# Minibinder design against a deazaflavin-dependent oxidoreductase

The starting design was a 63-residue minibinder set against a nitroreductase family deazaflavin-dependent oxidoreductase from Pseudonocardiaceae. No experiments stand behind these structures or binding outcomes; all are predictions.

Target sequence: MADRYSDPDMGSWNAKITAEFRAGHGKVGGVFADVPLLLLTTVGARSGREFTTPLGYLPDGDRRIIFATNGGQARNPAWYHNLLAQPQVRIEVGTGTQIEEYVCTATVLTGAERDAFWNEQESRAPVFAEYKSKTDRLIPVIALA

Starting design: GPENDPFAMDPDQMVRRYLELRARKEAGEAGRGEPLTPEEERLFARLAAHLAANNYSPPSQYQ

Co-folded model of the target and the binder:
């Protein structure tokens, strides 16, 4: 991550996912075929500009749960800091036939509730155990409602 | 080495390695190359899982 994106493939990767998400009304193929995805738009904490990031999520009734794993990096992702500064965020979710847009309030989950969602996600996607093992930070878990 | 450990890769390196292994796997299955080794199969599955998790921050110019 500290190395650059020279043909910013992860930036390009996220841009390709975002474009495919929008063109496919929330459906993205390949490694994402079975992954619930949303587009999260946050307001940059310093710039005031909007930034859009495709993220996997865990559905929970009216809420959608996202995880600030940042690939196991030691630092929290920028979108986490953005939503702390401005918790009113926008999401795009899709049905495969249309995209629905919502304004949500982001809430950082704590304690036993945070742990329950972490454990559920880890059981569904074992790679999350690797992220936990690679960092000393408590990875934030956020509810979007 | 670093080329075989997703945690030693930045996201760009992960994508390049994943696509390279996917192409080689497809070619081997079609009889046009060597099959992936067991180590390469494990790496391919790990890279797929990391990319599917899709939880990386955009580059700093988006802040």

The binder sat on the target with two helices and their flanking loops. On helix 1, Pro11, Val15 and Tyr18 met target Met10, Trp13 and Val31. On helix 2, Arg46 formed a salt bridge with target Glu130, while His50 and Ala53 covered target Val127, Phe128 and Tyr131. The binder's C-terminal loop then ran past target Thr69, Asn70 and Ala78 toward target Phe51.

## 1. p.Asn54Met

Under p.Asn54Met, the predicted affinity moved sharply upward. At the end of helix 2, Asn54 had rested against target Phe32 and hydrogen-bonded to the backbone of target Pro54. Methionine instead lay against target Met10 and Gly71, and its backbone hydrogen-bonded to target Thr69, Asn70 and Gly71. Binder Asn55 gave up its bonds to target Thr69 and Asn70, while helix 1 gained contact with target Pro8.

A flexible, nonpolar side chain probably suited target Met10 and helped seat the binder's backbone along the neighboring target loop. This mutant became the working design.

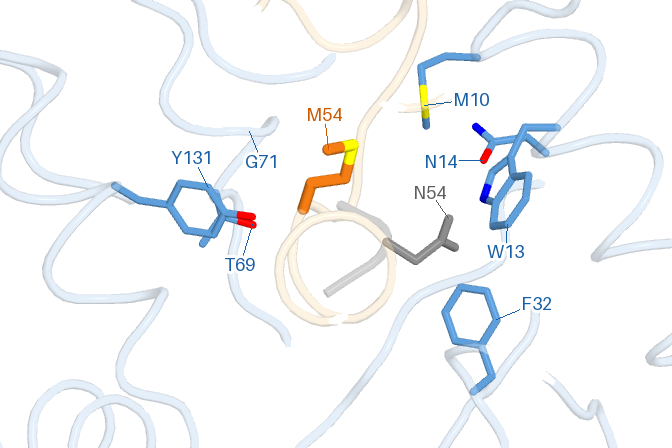
Close-up of p.Asn54Met, with the old side chain gray, the new one orange, and target residues including Met10, Phe32, Thr69 and Gly71 blue. Here and below, any dashes link polar atoms that lie close in one sampled model; the text follows the consensus of the predictions, so the two can differ.

## 2. p.Ser60Asp

With p.Ser60Asp, the binder was predicted to bind the target much as before. Ser60, in the C-terminal loop, had no lasting target contact, and aspartate only grazed target Arg75. The opposite charges apparently met too loosely to matter, and the change was not kept.

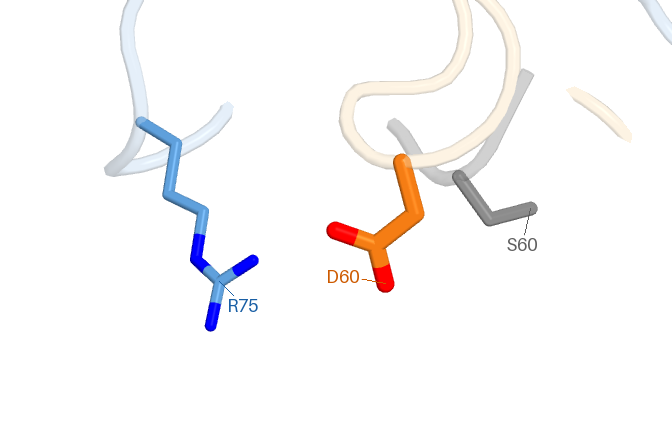
The p.Ser60Asp change beside target Arg75.

## 3. p.Ala52Leu

Under p.Ala52Leu, the modelled interface became neither stronger nor weaker. Alanine on helix 2 had touched target Val31, whereas leucine reached target Phe32 and Val35. Elsewhere, binder Tyr56 gained target Gln73, and binder Tyr62 lost target Phe51 and Asn82. This looked like an even exchange of contacts, and Ala52 stayed.

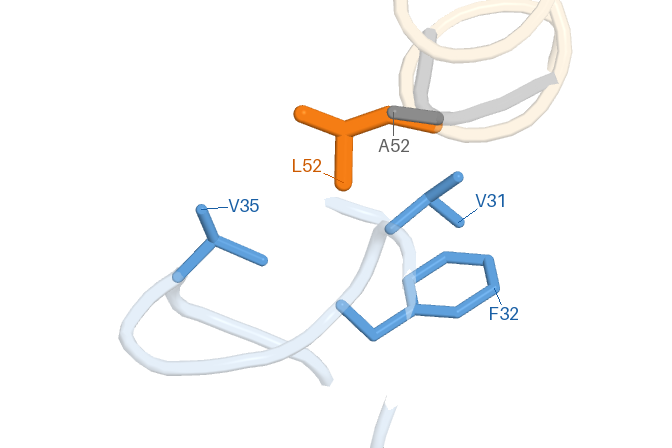
The p.Ala52Leu change with target Val31, Phe32 and Val35.

## 4. p.Ala53Thr

Computed affinity following p.Ala53Thr turned out essentially unchanged. Threonine kept this helix 2 position's backbone bond to target Thr69 and its contact with target Phe128. It also reached target Val127 and hydrogen-bonded to target Tyr131. Binder His50 lost its own bond to that tyrosine, which may have cancelled the gain. Ala53 was retained.

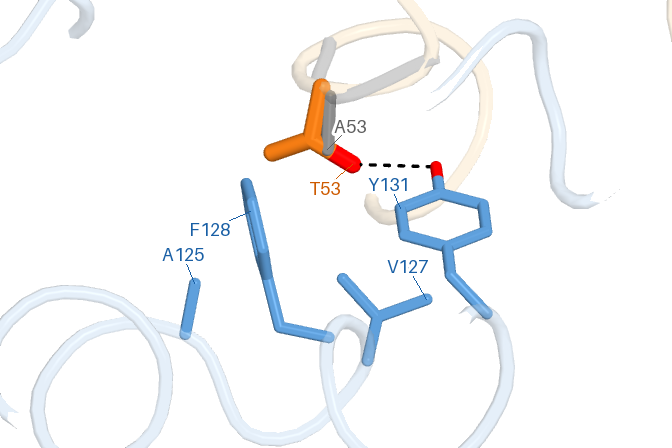
The p.Ala53Thr change with target Val127, Phe128 and Tyr131.

## 5. p.Ala53Gln

Grafting p.Ala53Gln onto the working design left its predicted grip about the same. The longer side chain preserved alanine's contacts, hydrogen-bonded to target Gln121 and lay along target Ala125 and Val127. As with threonine, binder His50 lost its bond to target Tyr131, and binder Phe7 left target Glu130. Gains here again seemed offset elsewhere, and alanine remained.

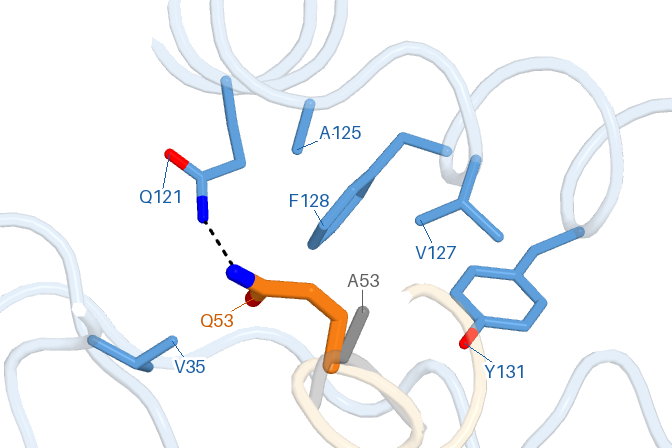
The p.Ala53Gln change with target Gln121, Ala125, Val127 and Phe128.

## 6. p.Ser57Asp

Under p.Ser57Asp, the predicted affinity did not move appreciably. The loop serine had sat against target Pro77 and Ala78, with a backbone bond to target Asn70. Aspartate kept the latter two contacts and hydrogen-bonded to target Thr53 and the backbone of target Trp79. The cost of stripping water from a carboxylate may have balanced those bonds. Ser57 stayed.

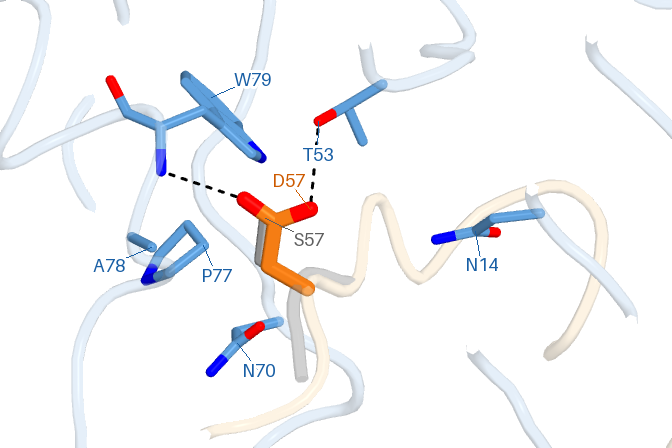
The p.Ser57Asp change with target Thr53, Asn70, Ala78 and Trp79.

## 7. p.Tyr56Leu

With p.Tyr56Leu, the binder was predicted to bind the target far less readily. Both residues at this loop position touched target Met10 and Asn70 and made a backbone bond to target Asn14, so these contacts did not explain the drop. Farther away, binder Phe7 lost a backbone bond to target Lys134. Possibly the flat ring fitted this surface in a way that branched leucine could not. Tyr56 was kept.

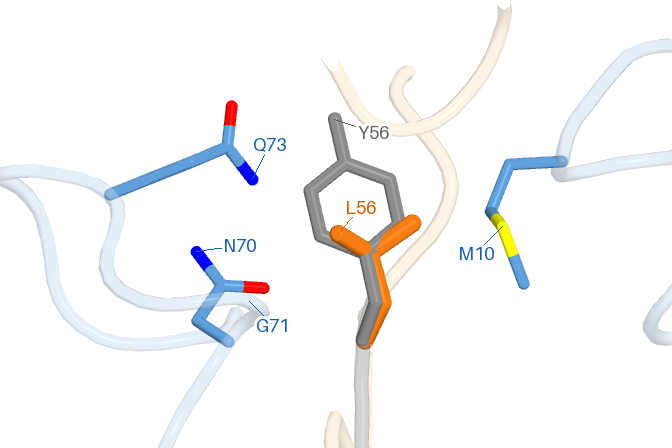
The p.Tyr56Leu change with target Met10, Asn70, Gly71 and Gln73.

## 8. p.Gln61Asp

Under p.Gln61Asp, the modelled interface became stronger. Glutamine in the C-terminal loop had only brushed target Phe51, whereas aspartate settled against it and binder Tyr62 left it. Binder Ala52 gained target Phe32, binder Tyr56 gained target Gln73, and binder Ser57 bonded to the backbone of target Ala78.

Aspartate formed no salt bridge, so the shorter side chain may have helped by letting the loop sit differently. The change joined p.Asn54Met in the working design.

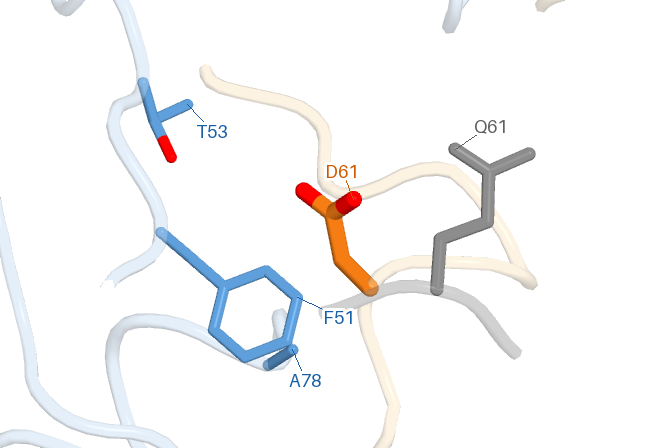
The p.Gln61Asp change with target Phe51, Thr53 and Ala78.

## 9. p.Tyr56Asn

Computed affinity following p.Tyr56Asn turned out lower. Asparagine still touched target Met10 and made a hydrogen bond to target Asn70, but lacked the ring's packing against target Asn70 and Gln73. Binder Tyr62 also lost bonds to target Asn70 and Ala78. With both a polar and a nonpolar replacement faring worse, tyrosine's size and shape seemed to matter, and it stayed.

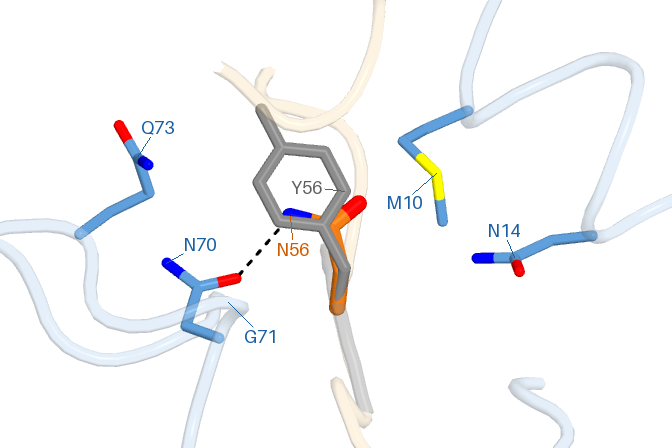
The p.Tyr56Asn change with target Met10, Asn14, Asn70 and Gln73.

## 10. p.Ala52Trp

Grafting p.Ala52Trp onto the working design loosened its predicted grip. Alanine had rested on target Val31 and Phe32, while tryptophan spread across target Phe32, Val35, Ala125 and Phe128. Binder Tyr56, Pro58 and Tyr62 lost contacts with target Gln73, Gly11 and Asn70, respectively. Leucine had been tolerated earlier, so the bulkier indole perhaps shifted the loop that followed. The change was dropped.

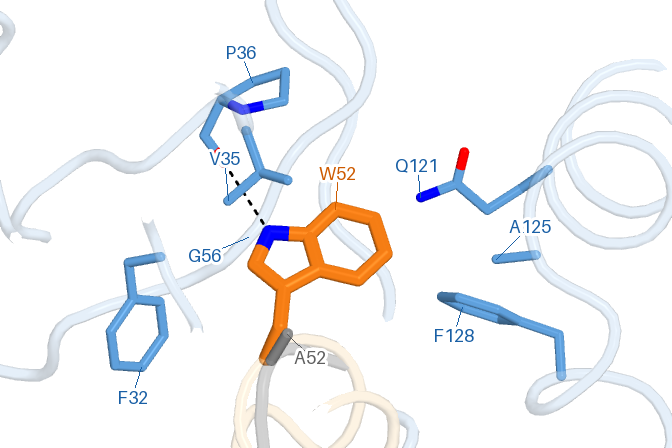
The p.Ala52Trp change with target Phe32, Val35, Ala125 and Phe128.

## 11. p.Leu51Val

Under p.Leu51Val, the predicted affinity moved downward. Both side chains touched target Trp13 from helix 2, but in the mutant, binder Ala52 lost target Phe32 and binder Tyr56 lost target Gln73. Valine is shorter and less favorable in helices, and either property could have unsettled this stretch. Leu51 remained.

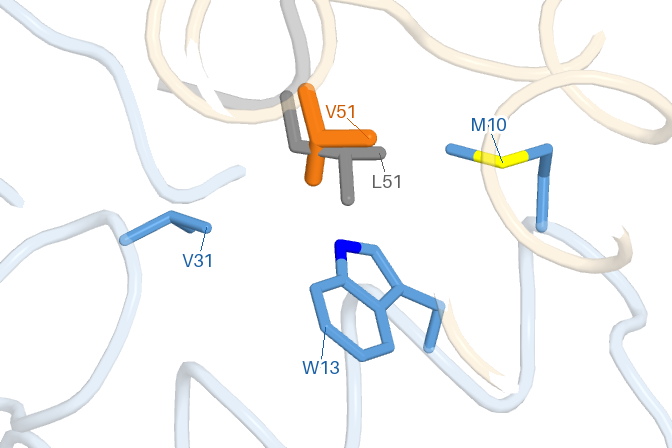
The p.Leu51Val change with target Met10, Trp13 and Val31.

## 12. p.Met54Tyr

With p.Met54Tyr, the binder was expected to bind the target far less readily. Tyrosine kept methionine's backbone bonds and its contact with target Met10, added packing against target Asn70 and Gly71, and hydrogen-bonded to target Gln73. However, binder Pro11 no longer lay against target Gln73, nor binder Tyr56 against target Asn70. The rigid ring may have crowded these neighbors where methionine could bend to fit. Met54 was retained.

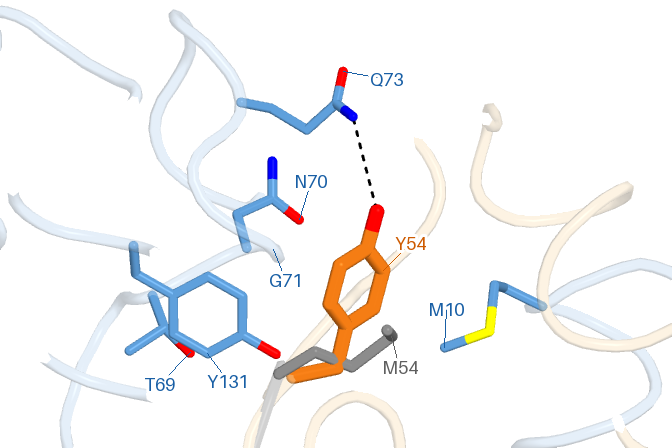
The p.Met54Tyr change with target Met10, Asn70, Gly71 and Gln73.

## 13. p.Glu3Arg

Under p.Glu3Arg, the modelled interface kept about the same strength. Neither residue held on to the target from the N-terminal loop, which probably explained why reversing the charge mattered little. Binder Tyr56 lost target Gln73 without evident cost, suggesting that this contact alone was not decisive. Glu3 stayed.

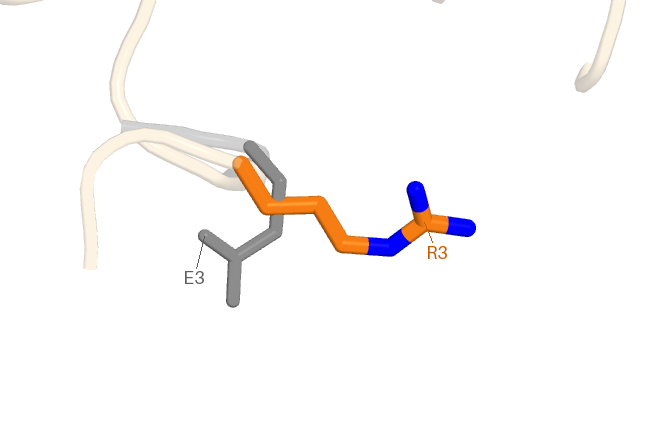
The p.Glu3Arg change, with no target residue near enough to draw.

## 14. p.Val15Ile

Computed affinity following p.Val15Ile turned out about the same. Valine on helix 1 had touched target Asp9, Met10 and Trp13, and isoleucine kept only the tryptophan. Binder Pro11 and Asp12 also lost contacts with target Met10, so this patch seemed to tolerate some rearrangement. The change was not carried forward.

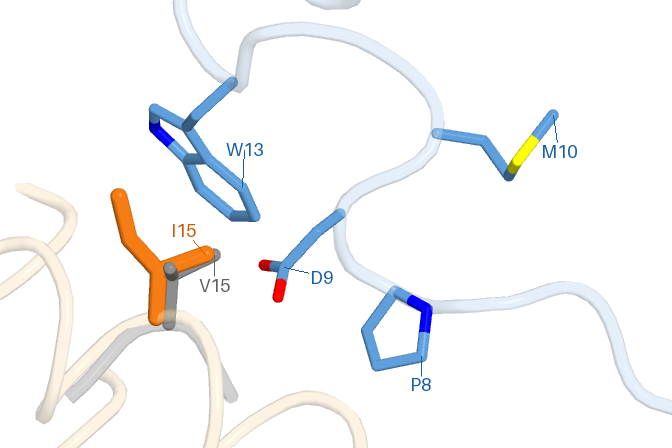
The p.Val15Ile change with target Pro8, Asp9, Met10 and Trp13.

## 15. p.His50Ile

Grafting p.His50Ile onto the working design left its predicted grip essentially unchanged. Isoleucine on helix 2 kept the contact with target Val127 and the backbone bond to target Tyr131, but lacked histidine's side-chain bonds to target Glu130 and Tyr131. Those bonds perhaps offered little advantage over bonds to water. His50 remained.

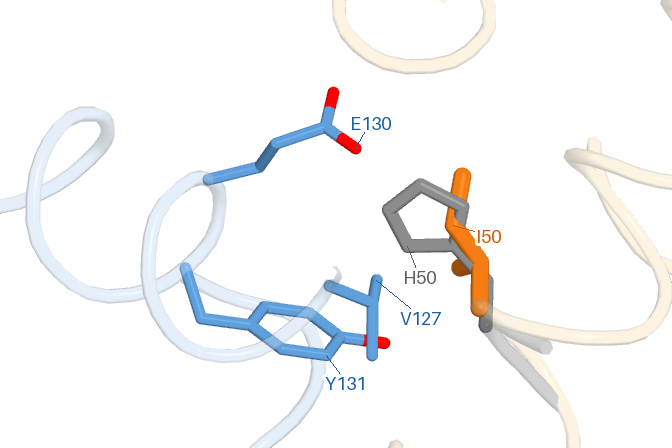
The p.His50Ile change with target Val127, Glu130 and Tyr131.

## 16. p.Gly28Ala

Under p.Gly28Ala, the predicted affinity held roughly steady. Neither residue at this helix 1 position made a lasting target contact. Alanine generally favors helices more than glycine does, but no benefit appeared, and Gly28 stayed.

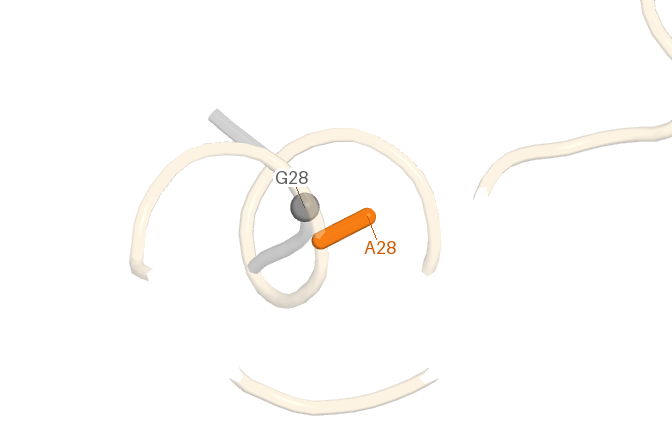
The p.Gly28Ala change, with no target residue close enough to show.

## The resulting design

The best design carried p.Asn54Met/p.Gln61Asp. It was predicted to bind far better than the starting design, with a confidently modelled interface.

Final design: GPENDPFAMDPDQMVRRYLELRARKEAGEAGRGEPLTPEEERLFARLAAHLAAMNYSPPSDYQ

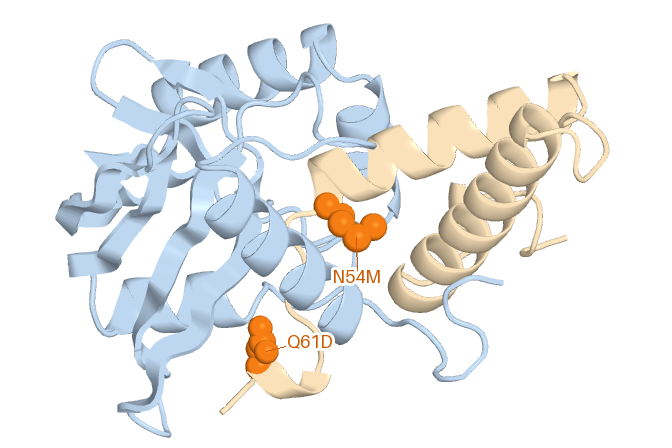
The whole final complex, with the target pale blue, the binder pale orange and the side chains from p.Asn54Met/p.Gln61Asp as orange spheres.

## What this target wants from a binder

The predictions favored an interface carried by the end of helix 2 and the loop after it. They preferred leucine at binder position 51 against target Trp13, flexible methionine at 54 against target Met10, and aromatic tyrosine at 56 across target Met10 and Asn70. Backbone bonds tied this stretch to target Thr69, Asn70 and Gly71. Farther along, a short aspartate at binder position 61 was favored over glutamine beside target Phe51.

On the binder, the predictions disfavored tryptophan at 52, tyrosine at 54, valine at 51, and leucine or asparagine at 56. Alanine sufficed at 52 and 53, and the changes tried at 3, 15, 28, 50, 57 and 60 made little difference. Larger side chains often gained contacts without improving predicted binding, apparently because their neighbors lost contacts in return.